Q: What are the two sequences?

A: The target is protein S100-A1: VSQLESAMESLIKVFHTYSSKEGDKYKLSKAELKSLLQGELNDFLSASKDPMVVEKIMSDLDENQDGEVDFQEFVVLVAALTVACNEFFIESMKN

The starting binder is a nanobody: QVQLVESGGGLVQAGGSLRLSCAASGFTSIIYYNAWYRQAPGKEREWVAAILLNDANTKYADSVKGRFTISRDNAKNTVYLQMNSLKPEDTAVYYCYVINYGRYWGQGTQVTVSA

A model of the two together, with the target as the first chain:
């Protein structure tokens, strides 16, 4: 299994670890999204320190406004964060 | 509609200070990354400073480290560049750059530092 395949498997597993806890086991509630951000991305996002970050992310991703985030929407979040982190990393290397 | 509006540029003597602002109007989504770039006449655009989400994640080009400070005000949806101890070499057009789910550039603001 390649590094990229392992990363994809980890992404899928993290999503389902949090989505399976309550309600629709295949979607993240707002509470589950908050828990995921705090547990997996806390150092990066500081999500536990600014409750508006979670609310804005949920609002950005919740296309049908049902208060939940499906796996496809979660991948959109991860892609955006990865692009931002990559930009931050690459530009600091140029100097 | 999303717009980035830089302000605060101008003419200043060496050793002086300026504060640039970049107001992100019309943004309804979270902004993950803010940066300032600059371009001097006849040179390529260069990265100056960046902030990733909050003031705890900042980085600076070596040429400005210790003199410039990037910060942001989430309530005003605005990012700032405090420029102290300015040098003639800092003369450039300064551009604001933003990443949310897309990428956006401002139109730039002129900073001129006289000897």
């Amino acid at each position: 299994v390649s590094q990229l395949e392992s990363a994809m498997e980890s992404l899928i597993k993290v999503f389902h670890t949090y989505s399976s806890k309550e309600g629709d086991k295949y979607k993240l509630s707002k509470a589950e999204l908050k828990s995921l951000l705090q547990g997996e991305l806390n150092d990066f996002l500081s999500a536990s320190k600014d409750p508006m970050v979670v609310e804005k992310i949920m609002s950005d991703l919740d296309e049908n406004q049902d208060g939940e985030v499906d796996f496809q929407e979660f991948v959109v979040l991860v892609a955006a964060l990865t692009v931002a982190c990559n930009e931050f990393f690459i530009e600091s290397m140029k100097n | 509609q999303v717009q980035l509006v830089e302000s605060g540029g101008g003419l200043v003597q060496a050793g002086g200070s300026l504060r640039l602002s970049c107001a992100a109007s019309g943004f309804t989504s979270i902004i993950y990354y803010n940066a300032w770039y600059r371009q001097a006449p006849g040179k390529e655009r260069e990265w100056v400073a960046a902030i990733l989400l909050n003031d705890a994640n900042t980085k600076y080009a070596d040429s400005v480290k210790g003199r410039f400070t990037i910060s942001r005000d989430n309530a005003k949806n605005t990012v700032y560049l405090q420029m102290n101890s300015l040098k003639p070499e800092d003369t450039a057009v300064y551009y604001c750059y933003v990443i949310n789910y897309g990428r956006y550039w401002g139109q730039g603001t002129q900073v001129t530092v006289s000897a």

Numbering runs sequentially along each chain. All structures and binding outcomes here come from prediction, not measurement.

Q: What is the site like?

A: It is mostly helical. The target offers hydrophobic F44, L45, L77, A80, L81, A84 and F88, bordered by acidic D60, E87 and E91. All three binder CDR loops and some framework residues contact it.

Q: Does changing binder T to L at position 58 and Y to F at position 97 compromise binding?

A: No, the mutant is predicted to match the starting design, which remains the incumbent. Position 58 in CDR2 still only grazes target F88. In CDR3, F97 rests against target E87 as tyrosine does, so the hydroxyl seems dispensable here.

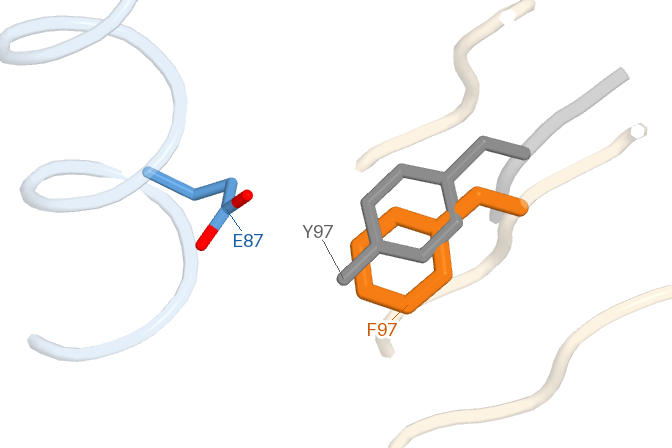
Y to F at position 97 beside target E87, with the old side chain gray, the new one orange and target residues blue. Throughout, dashed lines are the polar contacts of just the one model drawn; the text goes by what most predictions agree on, which may be fewer bonds.

Q: Does R to Q at position 103 weaken the interaction?

A: No, the modelled interaction is essentially unaffected, and the incumbent stays. This CDR3 arginine only brushes target V83 and E87, and glutamine brushes V83 alone, so there is probably little to lose.

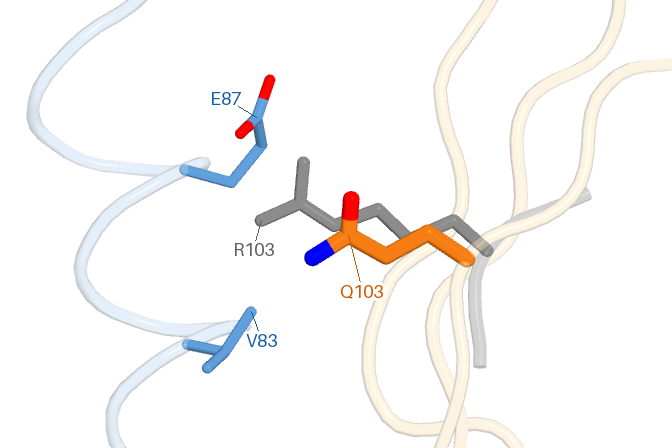
R to Q at position 103, with target V83 and E87.

Q: How is the favourability of binding affected by S to Y at position 29, Y to W at 32, N to P at 57 and Y to A at 101?

A: Predicted favourability drops sharply, and no reliable complex emerges. In the incumbent, CDR1's Y32 lies against target A80 and L81, while CDR3's Y101 hydrogen-bonds to target D60 and touches L61, V76 and A80. Removing that second ring is a plausible cause, but four simultaneous replacements prevent assigning blame.

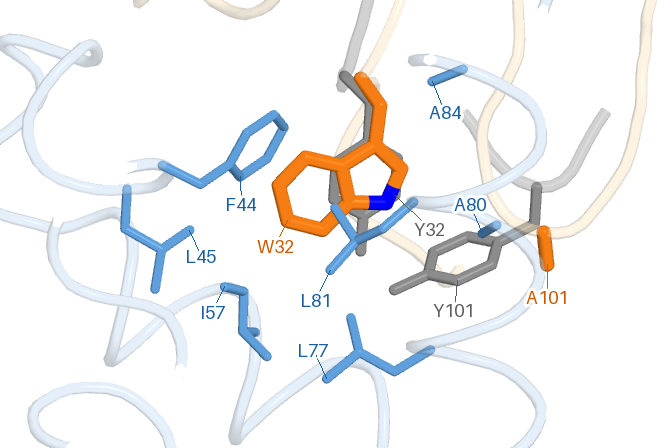
Y to W at position 32 and Y to A at 101, with target residues including L77, A80 and L81.

Q: Does Y to F at position 101 sacrifice binding strength?

A: Yes, predicted strength falls. Phenylalanine keeps the packing but cannot hydrogen-bond to target D60, and binder I30 also loses its backbone bond to D60. The hydroxyl probably helps secure this acidic edge.

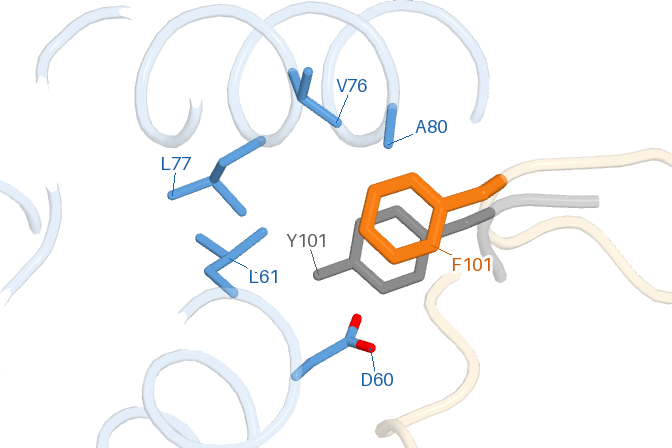
Y to F at position 101, with target D60, L61, V76 and A80.

Q: True or false: Y to K at position 32 strengthens binding.

A: False; computed binding gets weaker. Lysine forms a salt bridge with target D60 and touches A84, but abandons A80 and L81. The ion pair apparently cannot repay the lost hydrophobic contact.

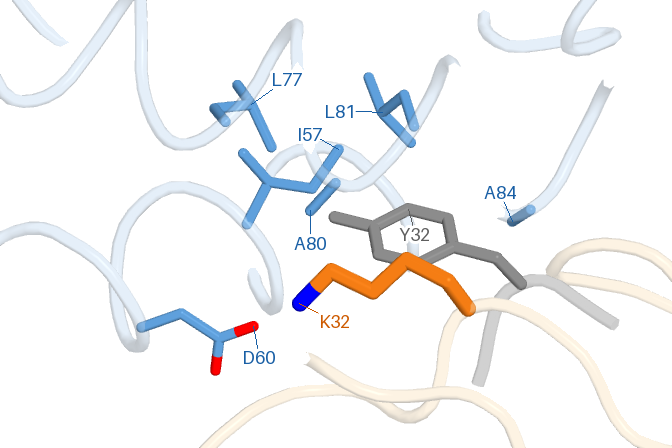
Y to K at position 32, with target D60, A80, L81 and A84.

Q: Do T to N at position 28, S to R at 29, I to P at 30 and Y to H at 33 compromise binding?

A: Yes, this CDR1 mutant is expected to bind less well. H33 keeps tyrosine's contacts and adds a hydrogen bond to target E91. However, proline gives up isoleucine's packing on target V53, K56 and I57 and, lacking an amide hydrogen, its backbone bond to D60. Binder Y101 also leaves D60. These losses may outweigh the gain.

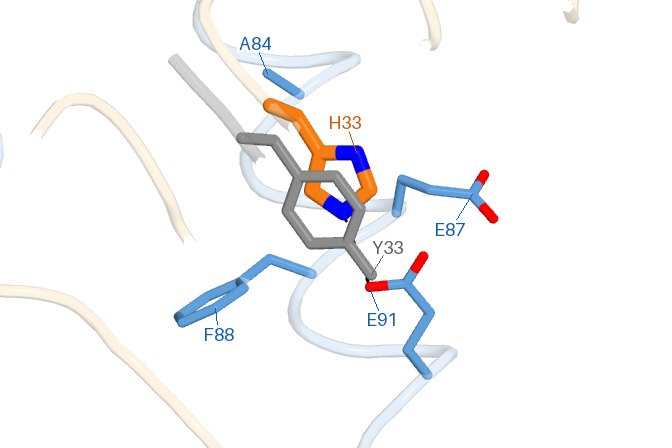
Y to H at position 33, with target A84, E87, F88 and E91.

Q: Do T to G at position 28 and N to L at 57 weaken the interaction?

A: No, it is predicted to be much the same, so the incumbent stands. L57 in CDR2 settles against target F88, which asparagine only skims. Binder Y101 loses its bond to target D60, but the backbone of binder S29 gains one, perhaps compensating.

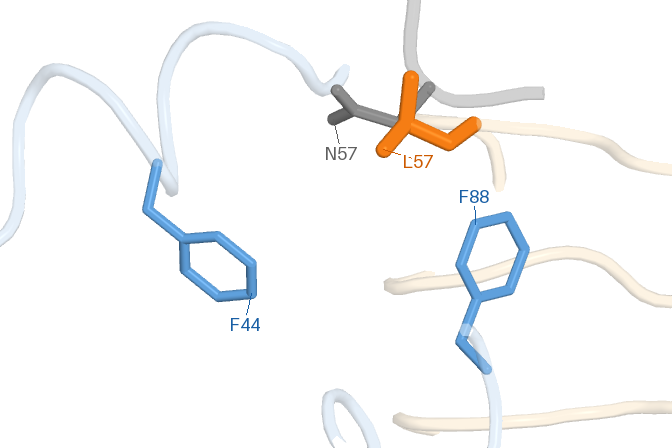
N to L at position 57, with target F44 and F88.

Q: What happens to favourability with L to I at position 53, N to K at 54, Y to G at 97 and Y to H at 101?

A: It plunges in the prediction, leaving no dependable pose to inspect. The mutant disturbs CDR2's hold on target F44, L45 and S46 together with CDR3's on D60 and E87, so no single cause stands out.

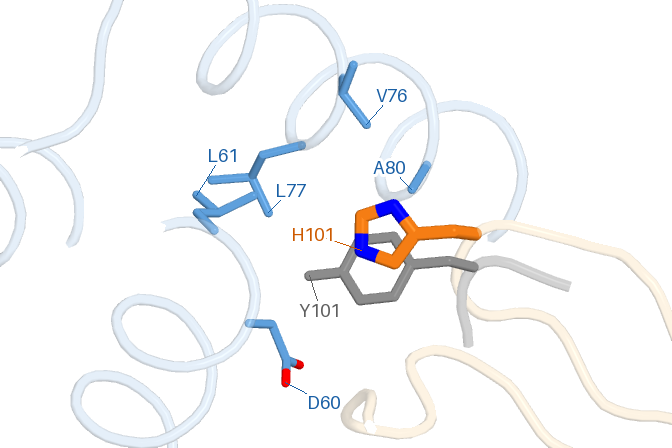
Y to H at position 101, with target D60, L61, V76 and A80.

Q: Do Y to F at position 32, L to V at 53, N to D at 57 and R to K at 103 sacrifice strength?

A: No, predicted strength improves, and this mutant becomes the incumbent. F32 adds target L45 and L77 to A80 and L81, suggesting that a plain ring suits this nonpolar patch. V53 keeps target L45 but releases F44, D57 meets target F88, and K103 forms a salt bridge with target E87. The credit cannot be divided.

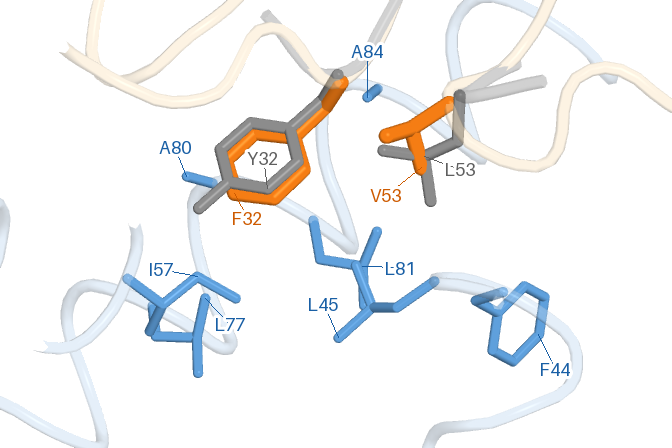
Y to F at position 32 and L to V at 53, with target F44, L45, L77, A80 and L81.

Q: True or false: F to L at position 32 strengthens binding.

A: False; modelled binding is essentially unchanged, and F32 stays. Leucine no longer reaches target L45 and L77 but holds A80 and L81, so a ring appears optional.

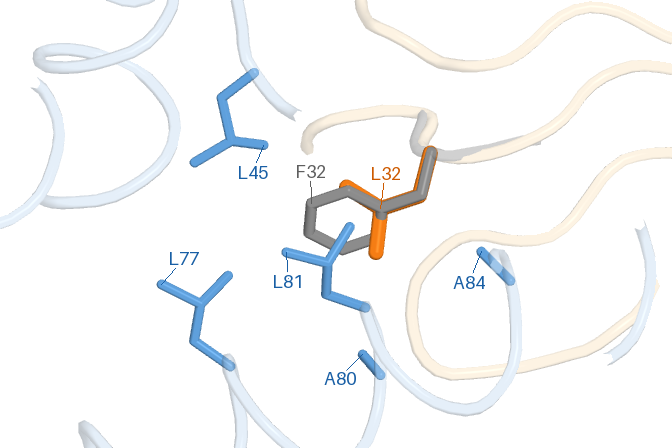
F to L at position 32, with target L45, L77, A80 and L81.

Q: Do N to M at position 34 and T to I at 58 compromise binding?

A: No, they are a predicted improvement, and both carry forward. Position 34 in CDR1 has no lasting target contact before or after, and 58 still only grazes target F88. The contacts do not explain the gain.

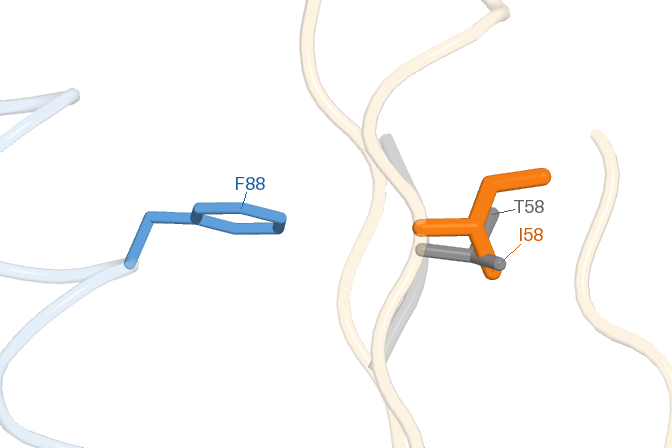
T to I at position 58, with target F88.

Q: Does F to M at position 32 weaken the interaction?

A: Yes, the computed interaction weakens. Methionine retains only target A80 and L81, as leucine does, so those contacts cannot explain the drop. Its flexibility may matter, as may binder N54 losing hydrogen bonds to target D43 and S46.

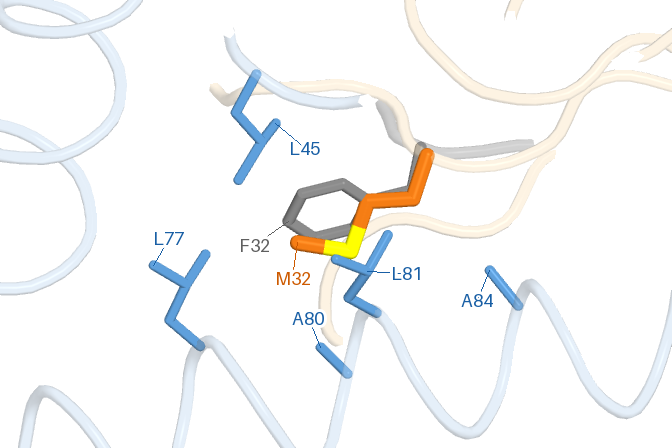
F to M at position 32, with target L45, L77, A80 and L81.

Q: How does favourability respond to V to I at position 53, K to N at 59, Y to N at 97 and N to W at 100?

A: It is predicted to fall steeply. I53 regains target F44, but CDR2's shorter N59 stops packing against target S92, despite keeping its hydrogen bond. N97 leaves target E87, and W100 hardly engages. Binder I30 also loses target I57 and its bond to D60. The damage may be cumulative.

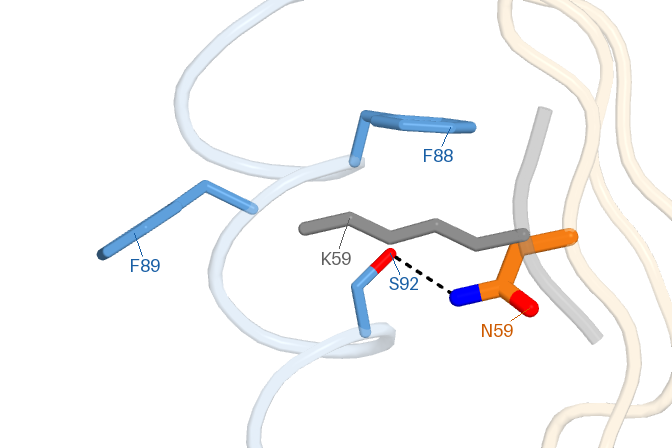
K to N at position 59, with target F88, F89 and S92.

Q: Does Y to L at position 33 sacrifice strength?

A: No, expected strength rises, giving a new incumbent. Leucine keeps target A84 and F88 but withdraws from E87, which now accepts a hydrogen bond from binder Y97. A compact hydrophobic side chain may fit the nonpolar pair while leaving the acid room for a polar partner.

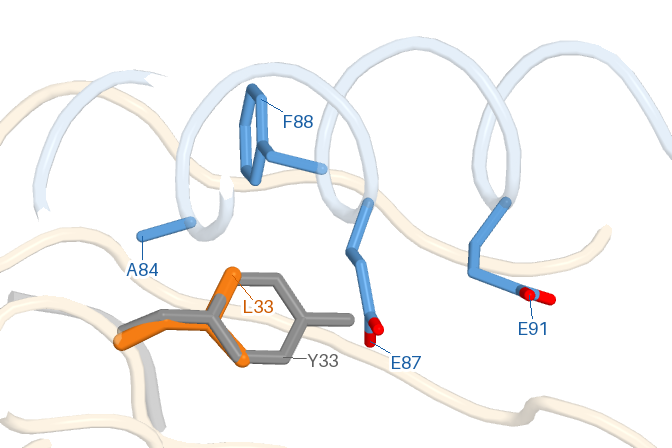
Y to L at position 33, with target A84, E87 and F88.

Q: True or false: F to Y at position 32 with K to R at 103 strengthens binding.

A: False; predicted binding weakens. Arginine preserves the salt bridge to target E87, although binder Y97 stops packing there. Y32 loses the incumbent's contact with target A84 and brings a hydroxyl to a nonpolar patch, making it the likelier culprit, though neither replacement is isolated.

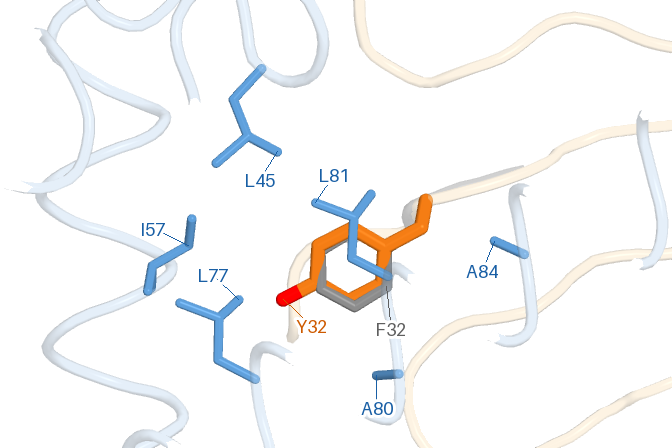
F to Y at position 32, with target L45, L77, A80, L81 and A84.

Q: Does Y to W at position 101 compromise binding?

A: Yes, severely, according to the prediction. Tryptophan keeps the hydrogen bond to target D60 and all the packing, even adding L77. The contacts do not account for the loss; the larger ring may fit with strain.

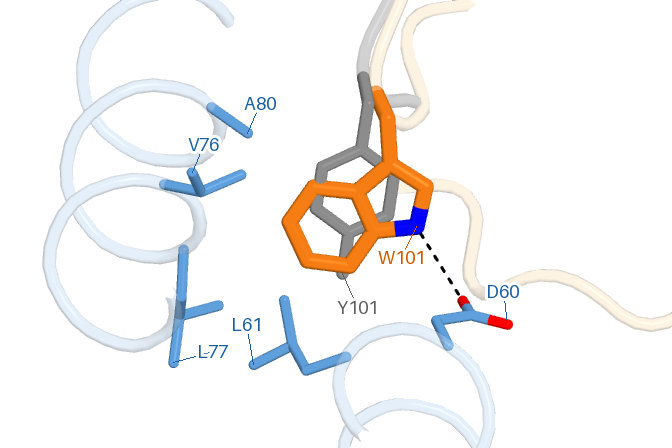
Y to W at position 101, with target D60, L61, V76, L77 and A80.

Q: Do S to D at position 29, V to M at 53, Y to H at 97 and Y to I at 101 weaken the interaction?

A: Yes, the modelled interaction is far weaker, with no trustworthy pose. Isoleucine's side chain cannot hydrogen-bond to target D60, and binder D29 could repel that same acid, but both explanations are conjecture.

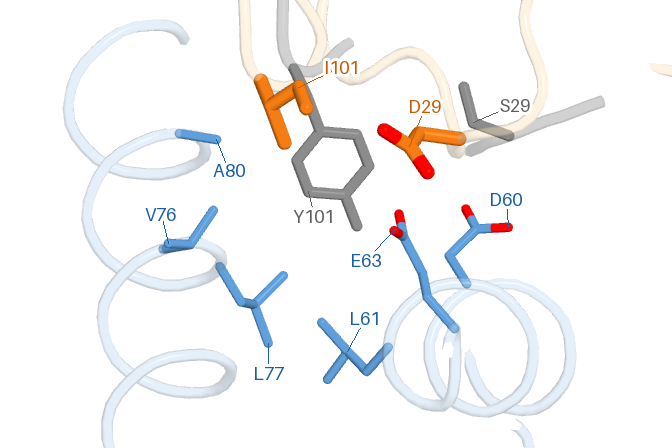
Y to I at position 101 and S to D at 29, with target residues including D60, L61 and E63.

Q: How is favourability affected by N to Q at position 54?

A: Computed favourability goes down. In CDR2, N54 hydrogen-bonds to target S46 and the backbone of D43 while nestling against F44 and L45. Glutamine trades these for a bond to target D50 and contact with V53, so its extra carbon seems to overshoot.

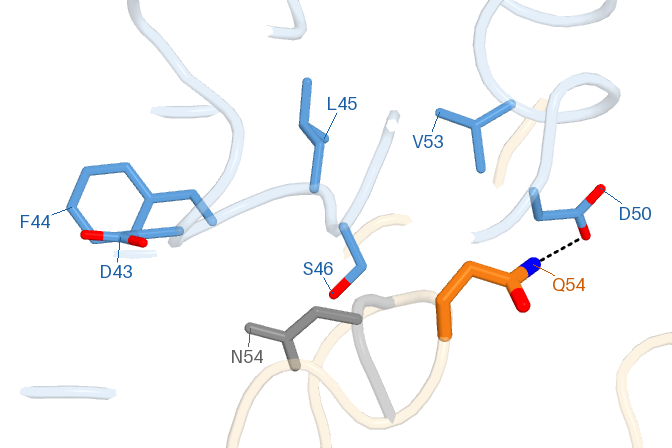
N to Q at position 54, with target D43, F44, L45, S46, D50 and V53.

Q: Which design is best overall?

A: The incumbent carrying F32, L33, M34, V53, D57, I58 and K103. It has a confidently modelled interface and is predicted to bind far better than the starting design.

Its sequence is: QVQLVESGGGLVQAGGSLRLSCAASGFTSIIFLMAWYRQAPGKEREWVAAILVNDADIKYADSVKGRFTISRDNAKNTVYLQMNSLKPEDTAVYYCYVINYGKYWGQGTQVTVSA

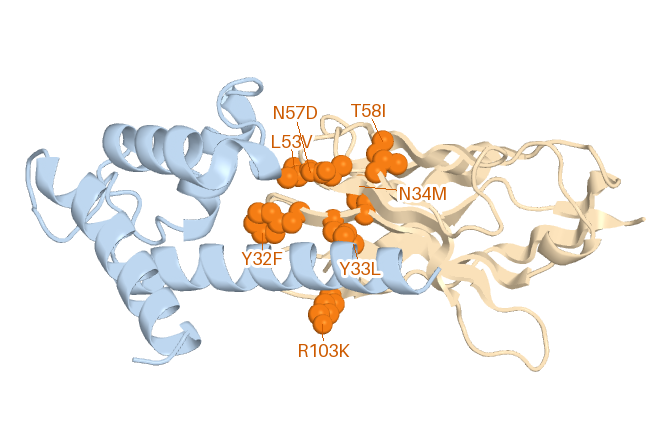
The final complex, with the target pale blue, the binder pale orange and side chains differing from the start as orange spheres.

Q: What does this target want from a binder?

A: The predictions favor a hydrophobic centre with well-placed polar edges. Binder position 32 suits phenylalanine or leucine against target A80 and L81, and 33 suits leucine against A84 and F88. Binder I30 covers target V53 and I57, while binder A50, L52, D57 and K59 surround target F88.

At the edges, they favor binder Y101 bonding to target D60, the short amide of binder N54 at target D43 and S46, and binder Y97 and K103 facing target E87.

They disfavor lysine or methionine at 32, glutamine at 54, and replacing Y101: every mutant that alters it fares worse, including phenylalanine and tryptophan on their own. Extra contacts alone do not ensure better predicted binding.